# Tuning a minibinder against a bacterial metal-binding protein

The target is a metal-binding protein from bacteria, possibly just one domain of it.

Target sequence: MLHRRAVLALGLLALAPRRAWAAAPDIDVYSDPSCGCCGAWVRHLEANGFRVRTHDLAADALAALKRARGITDALASCHTALVGGYVVEGHVPAADIRRLIAENAPARGLTVPGMPGGSPGMEGAPRERFDVLLIDLRGGTRPYATY

Starting binder sequence: GRHYYDREALEEFLREARRALRRFRREGDRDNADFVEFLINLAEKVRDDPKDAEIAMNMWYDEVAQ

Predicted starting complex, target first:
């Protein structure tokens, strides 16, 4: 517990370039260790300034996490991430994650259902058009970005 | 905020999480209630596997307890 206040230090920090410090928060990625689906996506996030921590979670526990965060089977992908109070399901582009966090929109999070070819981490598969869906607080979805 | 597994830390987390679950249910905060219930269940499901308990505790402190 910090009780001391350095008023003069706060004044000096106000002049620092805060935009560089406001980089994306840590993102925690949960996946089943028997499924190797998320590695390329994690590299995509890291290349875009996220600090990523990965966690192995058994398939049944991962399915339970998805349900607890409002990810239905129709919305599900191979891996589930938590960042900035949001759930991020599947191969979501880093730019959309950053935009959601910056907007601070009221939502559960984002999903790219399945593993569409051409989505981040799926560049070796034939290209598909895909939507990033926003999951609202009541579990409804709408397009957030289209690729 | 990282928490490492030990019995005392686990028991403290469970006490705090159960108190919070009752509060979230009373307040009608279904999303947080569902998530906290998941964390409690994850920590208790594997009594002799500390990895899932550590994951649950870290998710609690990172996402709920702030």
């Amino acid at each position: 517990m910090l009780h001391r206040r350095a008023v003069l230090a706060l004044g000096l920090l106000a002049l620092a370039p805060r935009r560089a410090w406001a980089a994306a928060p840590d993102i925690d990625v949960y996946s089943d260790p028997s499924c190797g689906c998320c590695g390329a996506w994690v590299r995509h996030l890291e290349a875009n300034g996220f600090r990523v921590r990965t966690h192995d979670l058994a398939a049944d526990a991962l399915a339970a996490l998805k349900r607890a965060r409002g990810i239905t089977d129709a919305l599900a992908s191979c891996h589930t991430a938590l960042v900035g109070g949001y759930v991020v399901e599947g191969h979501v582009p880093a730019a959309d994650i950053r935009r959601l966090i910056a907007e601070n929109a009221p939502a559960r999070g984002l999903t790219v259902p399945g593993m569409p070819g051409g989505s981040p981490g799926m560049e070796g598969a034939p290209r598909e058009r895909f939507d990033v869906l926003l999951i609202d607080l009541r579990g409804g979805t709408r397009p957030y970005a289209t690729y | 905020g990282r928490h490492y597994y030990d019995r005392e830390a686990l028991e403290e987390f469970l006490r705090e999480a159960r108190r919070a679950l009752r509060r979230f249910r009373r307040e009608g905060d279904r999303d947080n209630a569902d998530f906290v219930e998941f964390l409690i269940n994850l920590a208790e499901k594997v009594r002799d596997d500390p990895k899932d308990a550590e994951i649950a505790m870290n998710m609690w402190y990172d996402e709920v307890a702030q």

Every structure and binding outcome described here is a computed prediction, not a measurement.

## Asp31→Tyr

Q: Is there any predicted binding penalty from Asp31→Tyr?

A: None; the prediction is a large bonus. Asp31, on the binder's second helix, forms a salt bridge with target Arg108. Tyrosine gives that up but packs against both Arg69 and Arg108 of the target, and adds backbone-mediated hydrogen bonds with Arg69. Arginine offers a long stalk and a flat tip as well as a charge, and an aromatic ring probably makes better use of those surfaces. This candidate becomes the parent sequence, on which further mutations are built.

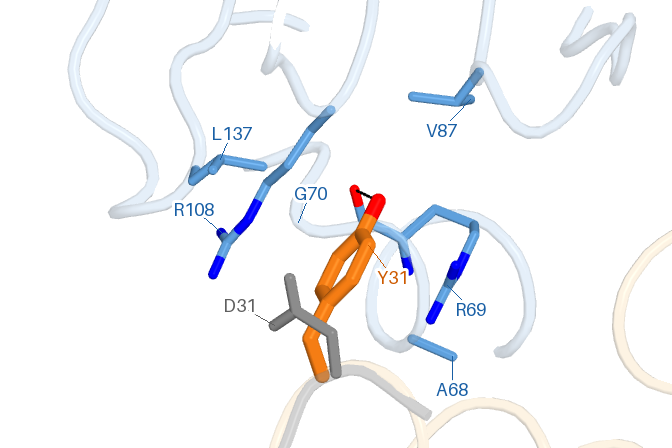
Asp31→Tyr beside target Arg69 and Arg108, with the old side chain in gray, the new one in orange and target residues in blue. The close-ups each come from a single predicted structure, whose polar contacts are dashed; the discussion ignores those that don't recur across predictions.

## Lys51→Leu

Q: Is Lys51→Leu harmful or helpful?

A: Harmful, according to the prediction. Lys51, on the binder's third helix, donates a hydrogen bond to the backbone of target Asp56. Leucine's side chain cannot do that and finds no lasting contact of its own. The binder also shifts on the target, perhaps because it has lost a tether. The parent sequence keeps lysine.

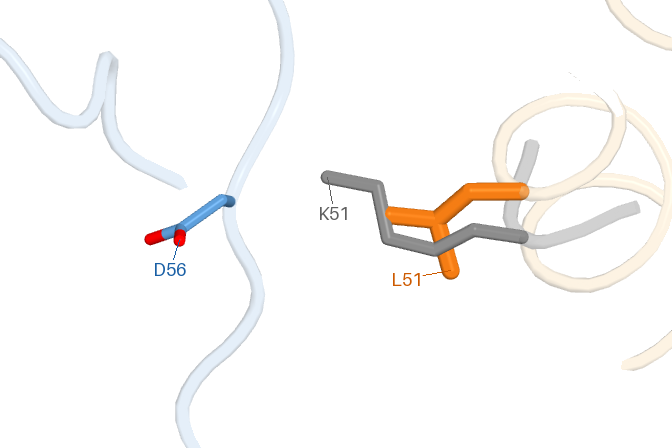
Lys51→Leu next to target Asp56.

## Phe38→Ile + Asp62→Glu

Q: Does predicted binding get worse or better with Phe38→Ile + Asp62→Glu?

A: Much worse, most likely. In the parent sequence, Phe38 on the second helix rests on target Ala64, Leu65 and Ala68, while Asp62 on the third pairs with target Arg53. This candidate cannot be placed reliably on the target, so its contacts are unknown. Losing the broad ring is a plausible cause, but the two mutations are not separated here. Neither is kept.

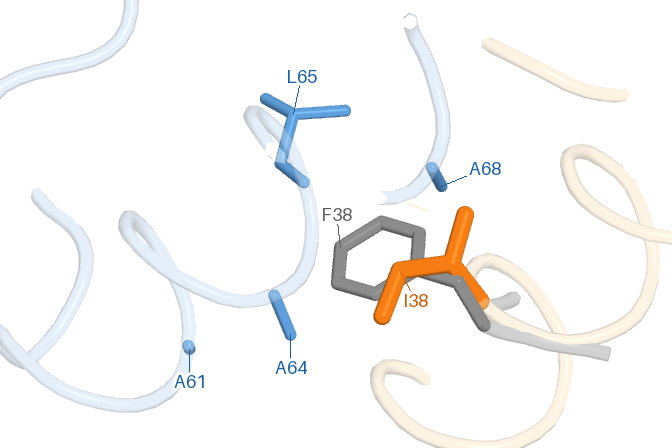
Phe38→Ile with target Ala61, Ala64, Leu65 and Ala68.

## Asp34→Glu

Q: Is Asp34→Glu expected to increase the binder's affinity for the target?

A: No; little change is expected. Asp34, on the binder's second helix, only grazes target Ala68. Glutamate carries the same charge slightly farther and brushes target Arg67 too, without forming a firm interaction. The parent sequence stays as it is.

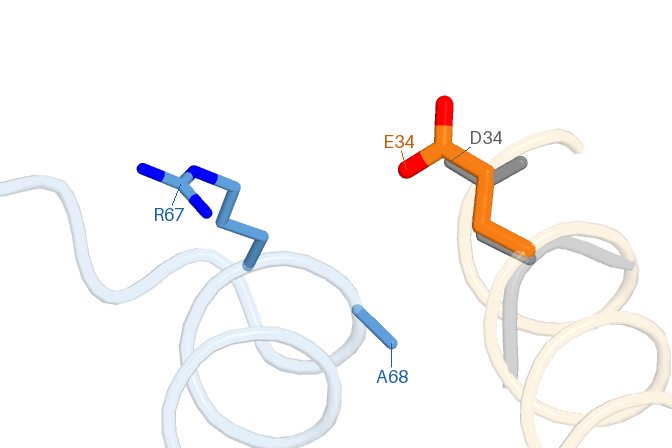
Asp34→Glu near target Arg67 and Ala68.

## Met59→Ile

Q: Does Met59→Ile carry a binding penalty?

A: None is predicted, and no bonus either. Met59, on the binder's third helix, lies against target Tyr30, Leu65 and Leu82. The shorter, branched isoleucine holds on to Tyr30 and Leu82. Elsewhere, binder Phe35 loses target Leu65 and binder Glu63 loses target Leu82. This hydrophobic patch seems to tolerate some repacking, but methionine stays.

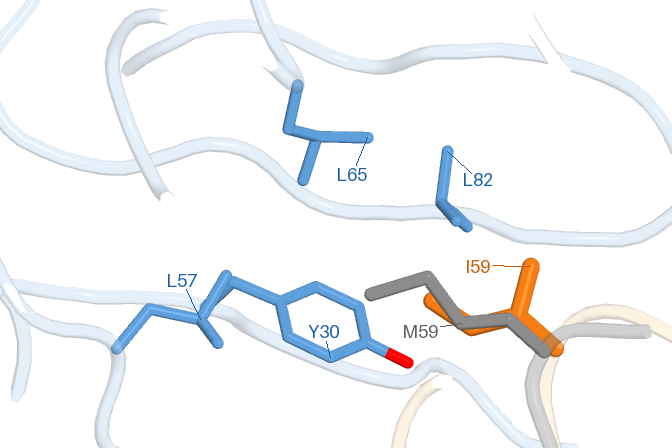
Met59→Ile among target Tyr30, Leu57, Leu65 and Leu82.

## Asn32→Glu + Asp62→Glu

Q: Does Asn32→Glu + Asp62→Glu hurt or help?

A: Neither, as modelled. On the binder's second helix, Glu32 turns a glancing contact with target Arg69 into a salt bridge. Binder Glu62 behaves like the aspartate it replaces, pairing with target Arg53 while sitting near the negative charge of target Asp28. Binder Ile55 also picks up target Tyr30. The added contacts bring no net gain, and the pair is set aside.

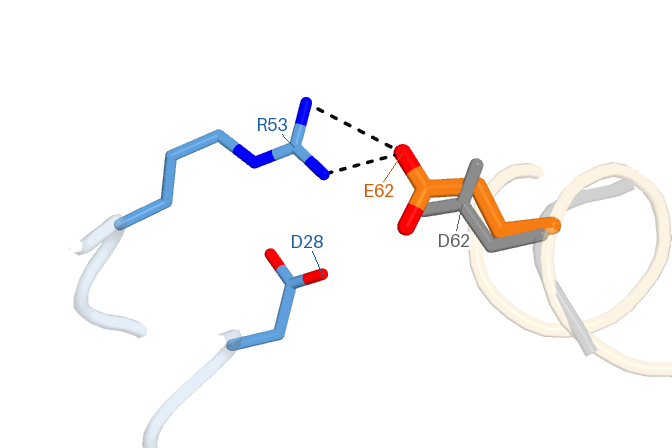
Asp62→Glu beside target Asp28 and Arg53.

## Ile40→Val

Q: Is binding worse or better with Ile40→Val?

A: Far worse, the prediction says. Ile40, on the binder's second helix, has no persistent contact with the target, yet trimming it by one carbon leaves the candidate without a dependable bound position. The contacts do not explain this. The parent sequence keeps isoleucine.

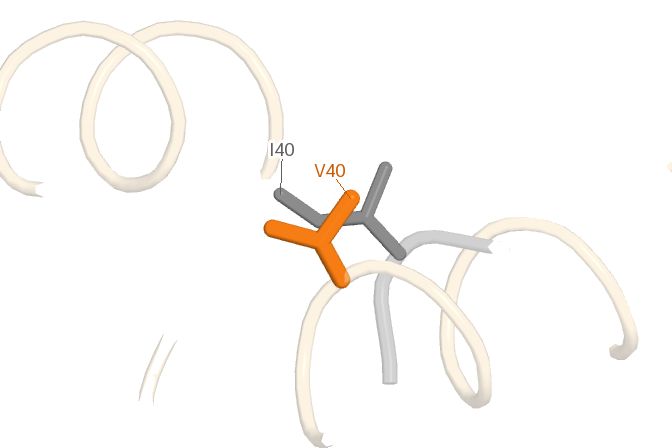
Ile40→Val laid onto the parent sequence's pose, with no target residue near enough to draw.

## Asp62→Ile

Q: Should we expect higher affinity from Asp62→Ile?

A: No; a decrease is expected. Isoleucine removes the binder's negative charge from beside target Asp28, but it also sacrifices the salt bridge to target Arg53 and hardly touches either residue. The attraction is presumably worth more than the repulsion costs, and a greasy side chain has little to offer these charged neighbors. Aspartate stays.

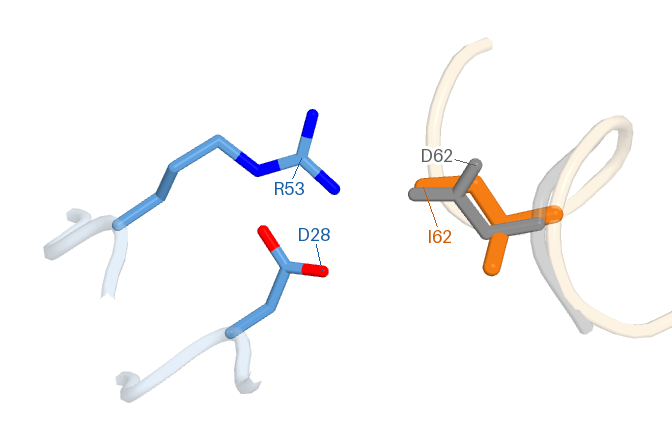
Asp62→Ile with target Asp28 and Arg53.

## Phe35→Lys + Ile55→Met

Q: Any binding penalty from Phe35→Lys + Ile55→Met?

A: Yes, a large one is predicted. Binder Phe35, on the second helix, normally leans on target Leu65 and Arg69, and binder Ile55, on the third, meets target Leu57. No trustworthy arrangement of the complex emerges with both replaced. Lysine would bring a positive charge close to a leucine and an arginine, probably a poor match, though methionine may share the blame. Both mutations are dropped.

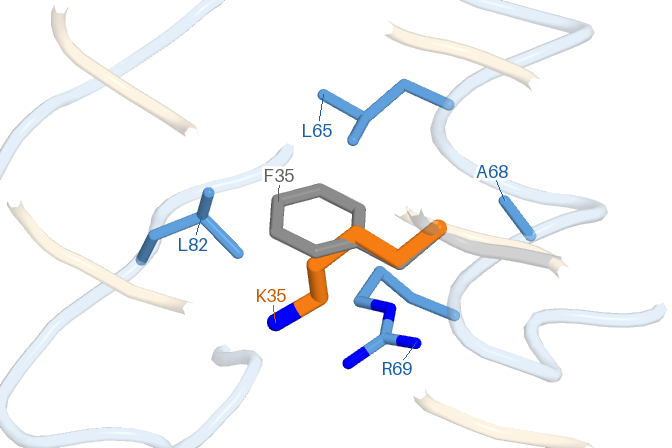
Phe35→Lys laid onto the parent sequence's pose, near target Leu65, Arg69 and Leu82.

## Phe38→Thr

Q: Is Phe38→Thr helpful or harmful?

A: Very harmful, by prediction. Threonine still reaches target Ala64 and Ala68 but loses Leu65, and binder Tyr31 swaps a backbone hydrogen bond to target Arg69 for a different one. Alanines leave a shallow surface on a helix, which a large nonpolar ring probably covers better than a small polar side chain. Phenylalanine stays.

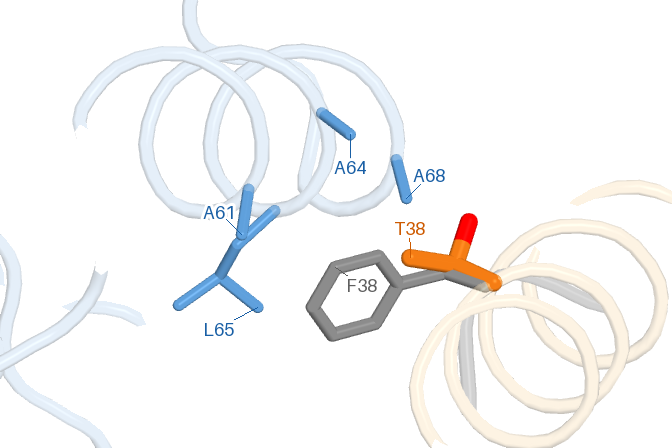
Phe38→Thr facing target Ala64, Leu65 and Ala68.

## Asp52→Gln

Q: Does binding get worse or better with Asp52→Gln?

A: Much better, going by the prediction. Asp52, on the binder's third helix, merely skims target Leu57. Glutamine forms a hydrogen bond to the backbone of target Asp56. It is longer, can donate hydrogen bonds and brings no negative charge toward that acidic residue, all of which may help. The gain comes even though binder Glu63 now sits near the like charge of target Asp28. This candidate, with Tyr31 and Gln52, becomes the parent sequence.

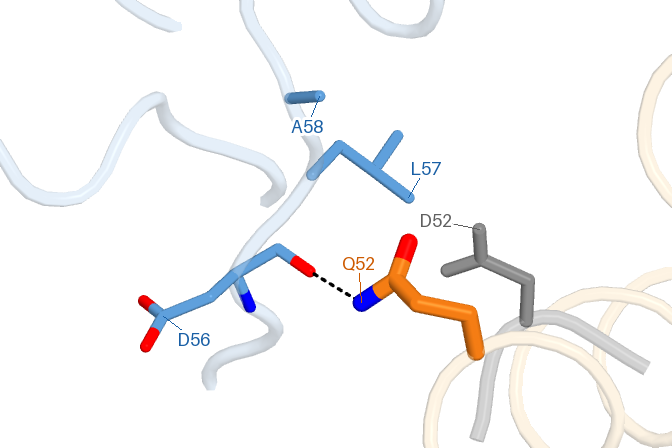
Asp52→Gln alongside target Asp56, Leu57 and Ala58.

## Phe38→Leu + Gln52→Asn

Q: Is Phe38→Leu + Gln52→Asn expected to raise affinity?

A: No; a large drop is expected. Binder Leu38 keeps target Ala64 and Leu65 but loses Ala68. Binder Asn52 loses the hydrogen bond to target Asp56 and only brushes Leu57. Binder Met59 gains target Leu65, and binder Glu63 no longer crowds target Asp28, yet these do not compensate. Each mutation keeps the general chemistry in a smaller side chain, suggesting that reach matters at one or both sites. Neither is kept.

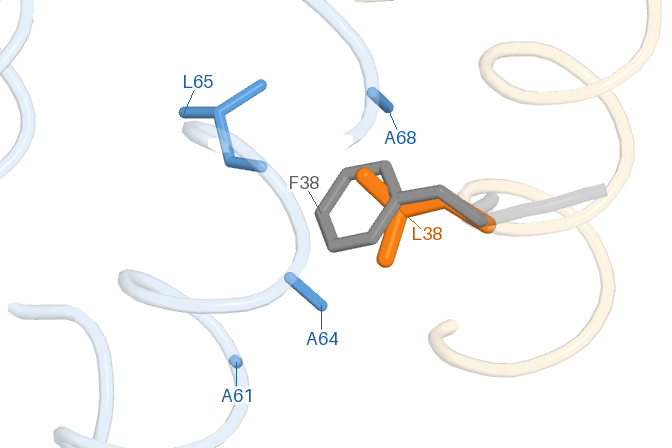
Phe38→Leu opposite target Ala64, Leu65 and Ala68.

## Phe35→Val

Q: Does Phe35→Val cost any binding?

A: Yes, the predicted cost is large. Valine retains contact with target Arg69 but not Leu65, and binder Tyr31 loses its backbone-mediated hydrogen bonds with that arginine. New packing of binder Ile55 and Met59, on target His55 and Leu65 respectively, does not make up for it. Valine may be too small to support the arrangement around Arg69. The parent sequence is unchanged.

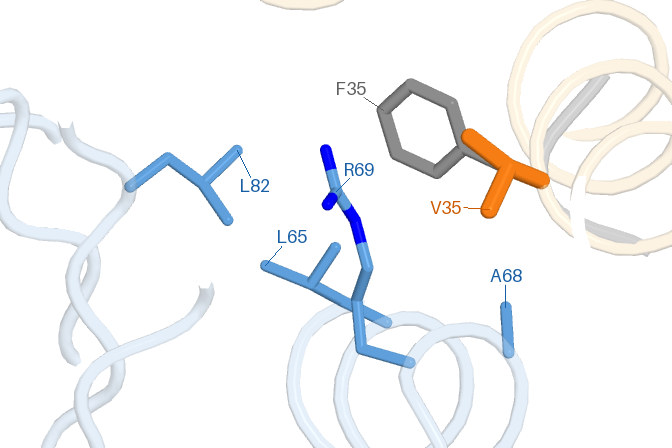
Phe35→Val among target Leu65, Ala68, Arg69 and Leu82.

## Ile40→Val, with Gln52 present

Q: Is Ile40→Val harmful or helpful in the current parent sequence?

A: Neither, as computed. Neither side chain makes lasting contact with the target. The same mutation fares badly when the binder has Asp52, so Gln52 may make the complex more forgiving, although the contacts do not establish why. Isoleucine stays.

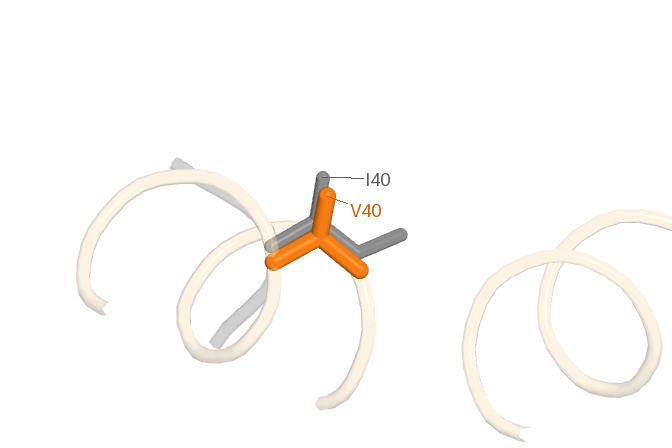
Ile40→Val, with no target residue close enough to show.

## Asp6→Ser + Tyr31→Trp

Q: Is modelled binding worse or better with Asp6→Ser + Tyr31→Trp?

A: Better, most likely. Binder Trp31 packs against target Arg69 and Arg108 and keeps a backbone hydrogen bond to Arg69, though tyrosine's other hydrogen bond is gone. Binder Ile55 gains target His55, and binder Met59 trades target Leu82 for Leu65. Position 6, in a binder loop, has no steady contact before or after. The larger ring is the tempting explanation, but no candidate isolates it. Both mutations enter the parent sequence.

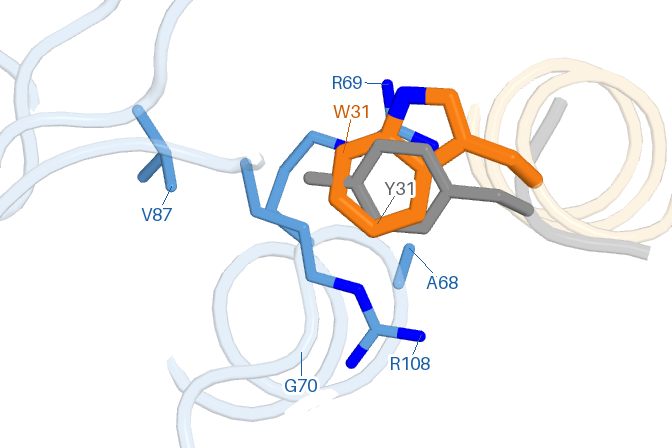
Tyr31→Trp beside target Arg69, Gly70 and Arg108.

## Phe35→Gln

Q: Is an increase in affinity expected from Phe35→Gln?

A: No; a steep decrease is expected. Binder Phe35 now contacts target Leu65, Arg69 and Leu82. Glutamine leaves both leucines, settles against target Ala68, and hydrogen-bonds to that residue's backbone and to Arg69. Meanwhile, binder Trp31 loses its backbone bond to target Arg69. New polar contacts seem a poor exchange for hydrophobic packing here, and phenylalanine stays.

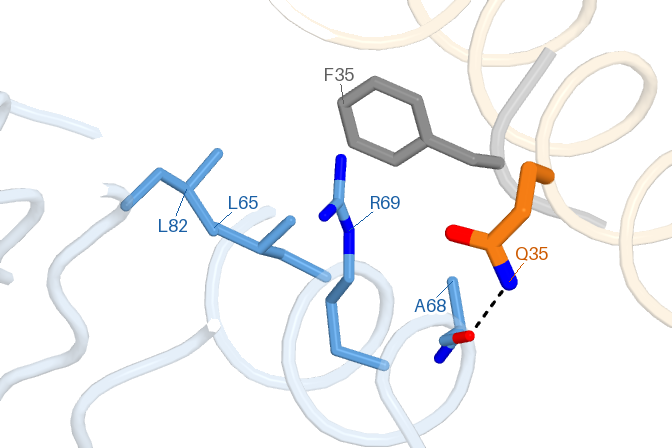
Phe35→Gln with target Leu65, Ala68, Arg69 and Leu82.

## Asp34→Glu, with Trp31 present

Q: Any penalty from Asp34→Glu in this parent sequence?

A: None is predicted, nor any bonus. Either acid makes only light contact with target Ala68, and binder Met59 slips off target Leu65 at no evident cost. Binder position 34 again looks peripheral, and the mutation is not carried forward.

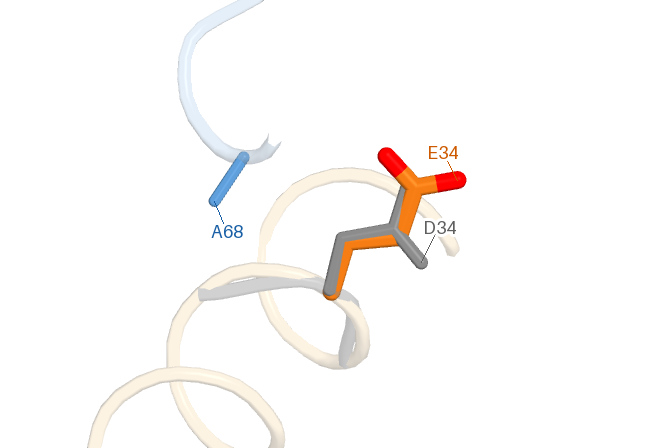
Asp34→Glu next to target Ala68.

## Phe35→Ile

Q: Does Phe35→Ile help or hurt?

A: Neither, the prediction suggests. Isoleucine packs only against target Arg69, giving up Leu65 and Leu82. Binder Met59 takes up target Leu82, and binder Asp34 replaces Phe38 against target Ala68. Unlike valine and glutamine, isoleucine leaves the backbone bond between binder position 31 and target Arg69 intact, which may be why it is tolerated. Valine is tested alongside Tyr31, however, so size is not the only difference. The parent sequence keeps Phe35.

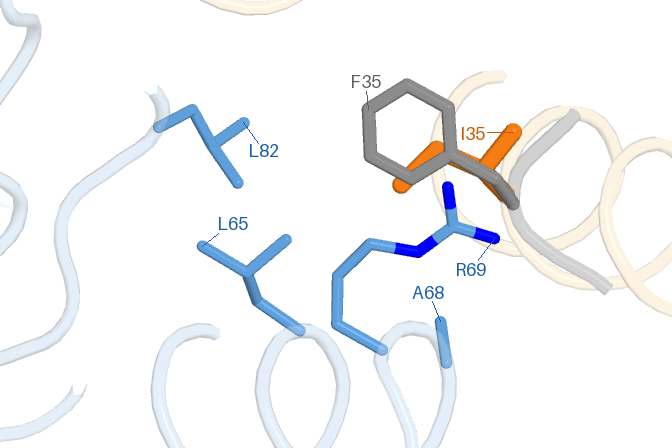
Phe35→Ile near target Leu65, Ala68, Arg69 and Leu82.

## Ile55→Met + Met59→Val

Q: Does predicted binding get better or worse with Ile55→Met + Met59→Val?

A: Far worse, most likely. Binder Met55 keeps target His55 but loses Leu57. Binder Val59 loses target Leu65 and scarcely reaches Tyr30. Among other rearrangements, binder Glu63 comes off target Leu82, while binder Leu42 picks up target Leu57. Thinner packing along the binder's third helix is a plausible cause, though neither mutation can be singled out. The pair is dropped.

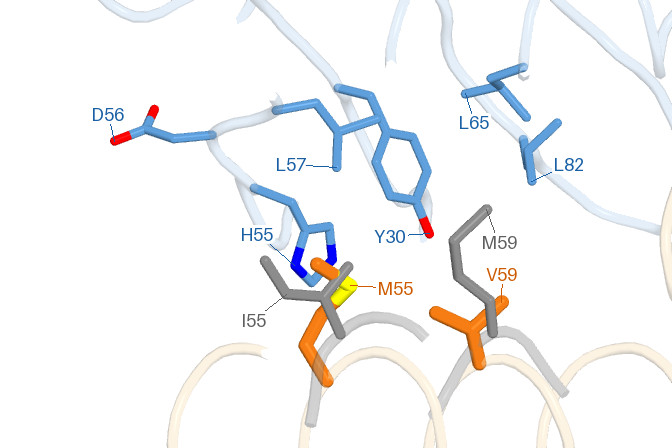
Ile55→Met + Met59→Val with target Tyr30, His55, Leu57 and Leu65.

## Asp6→Ser + Asp31→Trp + Asp52→Gln

The best candidate overall carries these three mutations and is predicted to bind far better than the starting design, with a confidently modelled interface.

Final sequence: GRHYYSREALEEFLREARRALRRFRREGDRWNADFVEFLINLAEKVRDDPKQAEIAMNMWYDEVAQ

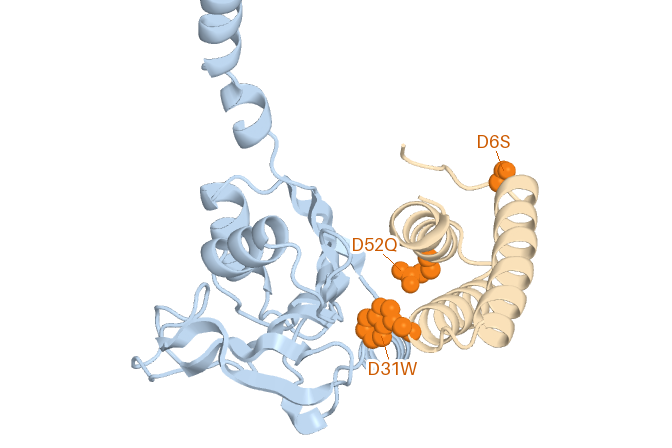
The final complex, with the target in pale blue, the binder in pale orange and side chains that differ from the start as orange spheres.

## What this target wants from a binder

On the binder's second helix, the predictions favor large side chains that pack well. Position 31 does best with an aromatic ring against target Arg69 and Arg108. Position 38 favors phenylalanine across target Ala64, Leu65 and Ala68, and every candidate that replaces it fares far worse. Position 35 favors a bulky hydrophobic residue: phenylalanine or isoleucine serves, while valine and glutamine do poorly.

On the third helix, the predictions favor glutamine at 52 and lysine at 51, each able to donate a hydrogen bond to the backbone of target Asp56. Binder Ile55 and Met59 cover target His55, Leu57, Tyr30 and Leu65, with isoleucine also tolerated at 59. An acid at binder position 62 suits target Arg53 despite nearby Asp28. Binder Lys45, back on the second helix, pairs with target Asp60, but no candidate tests its importance.

The predictions argue against small or polar side chains at binder positions 35 and 38, and against hydrophobic replacements at 51 and 62. They also caution against assuming that an extra salt bridge must help, or that a mutation away from the interface behaves the same in every parent sequence.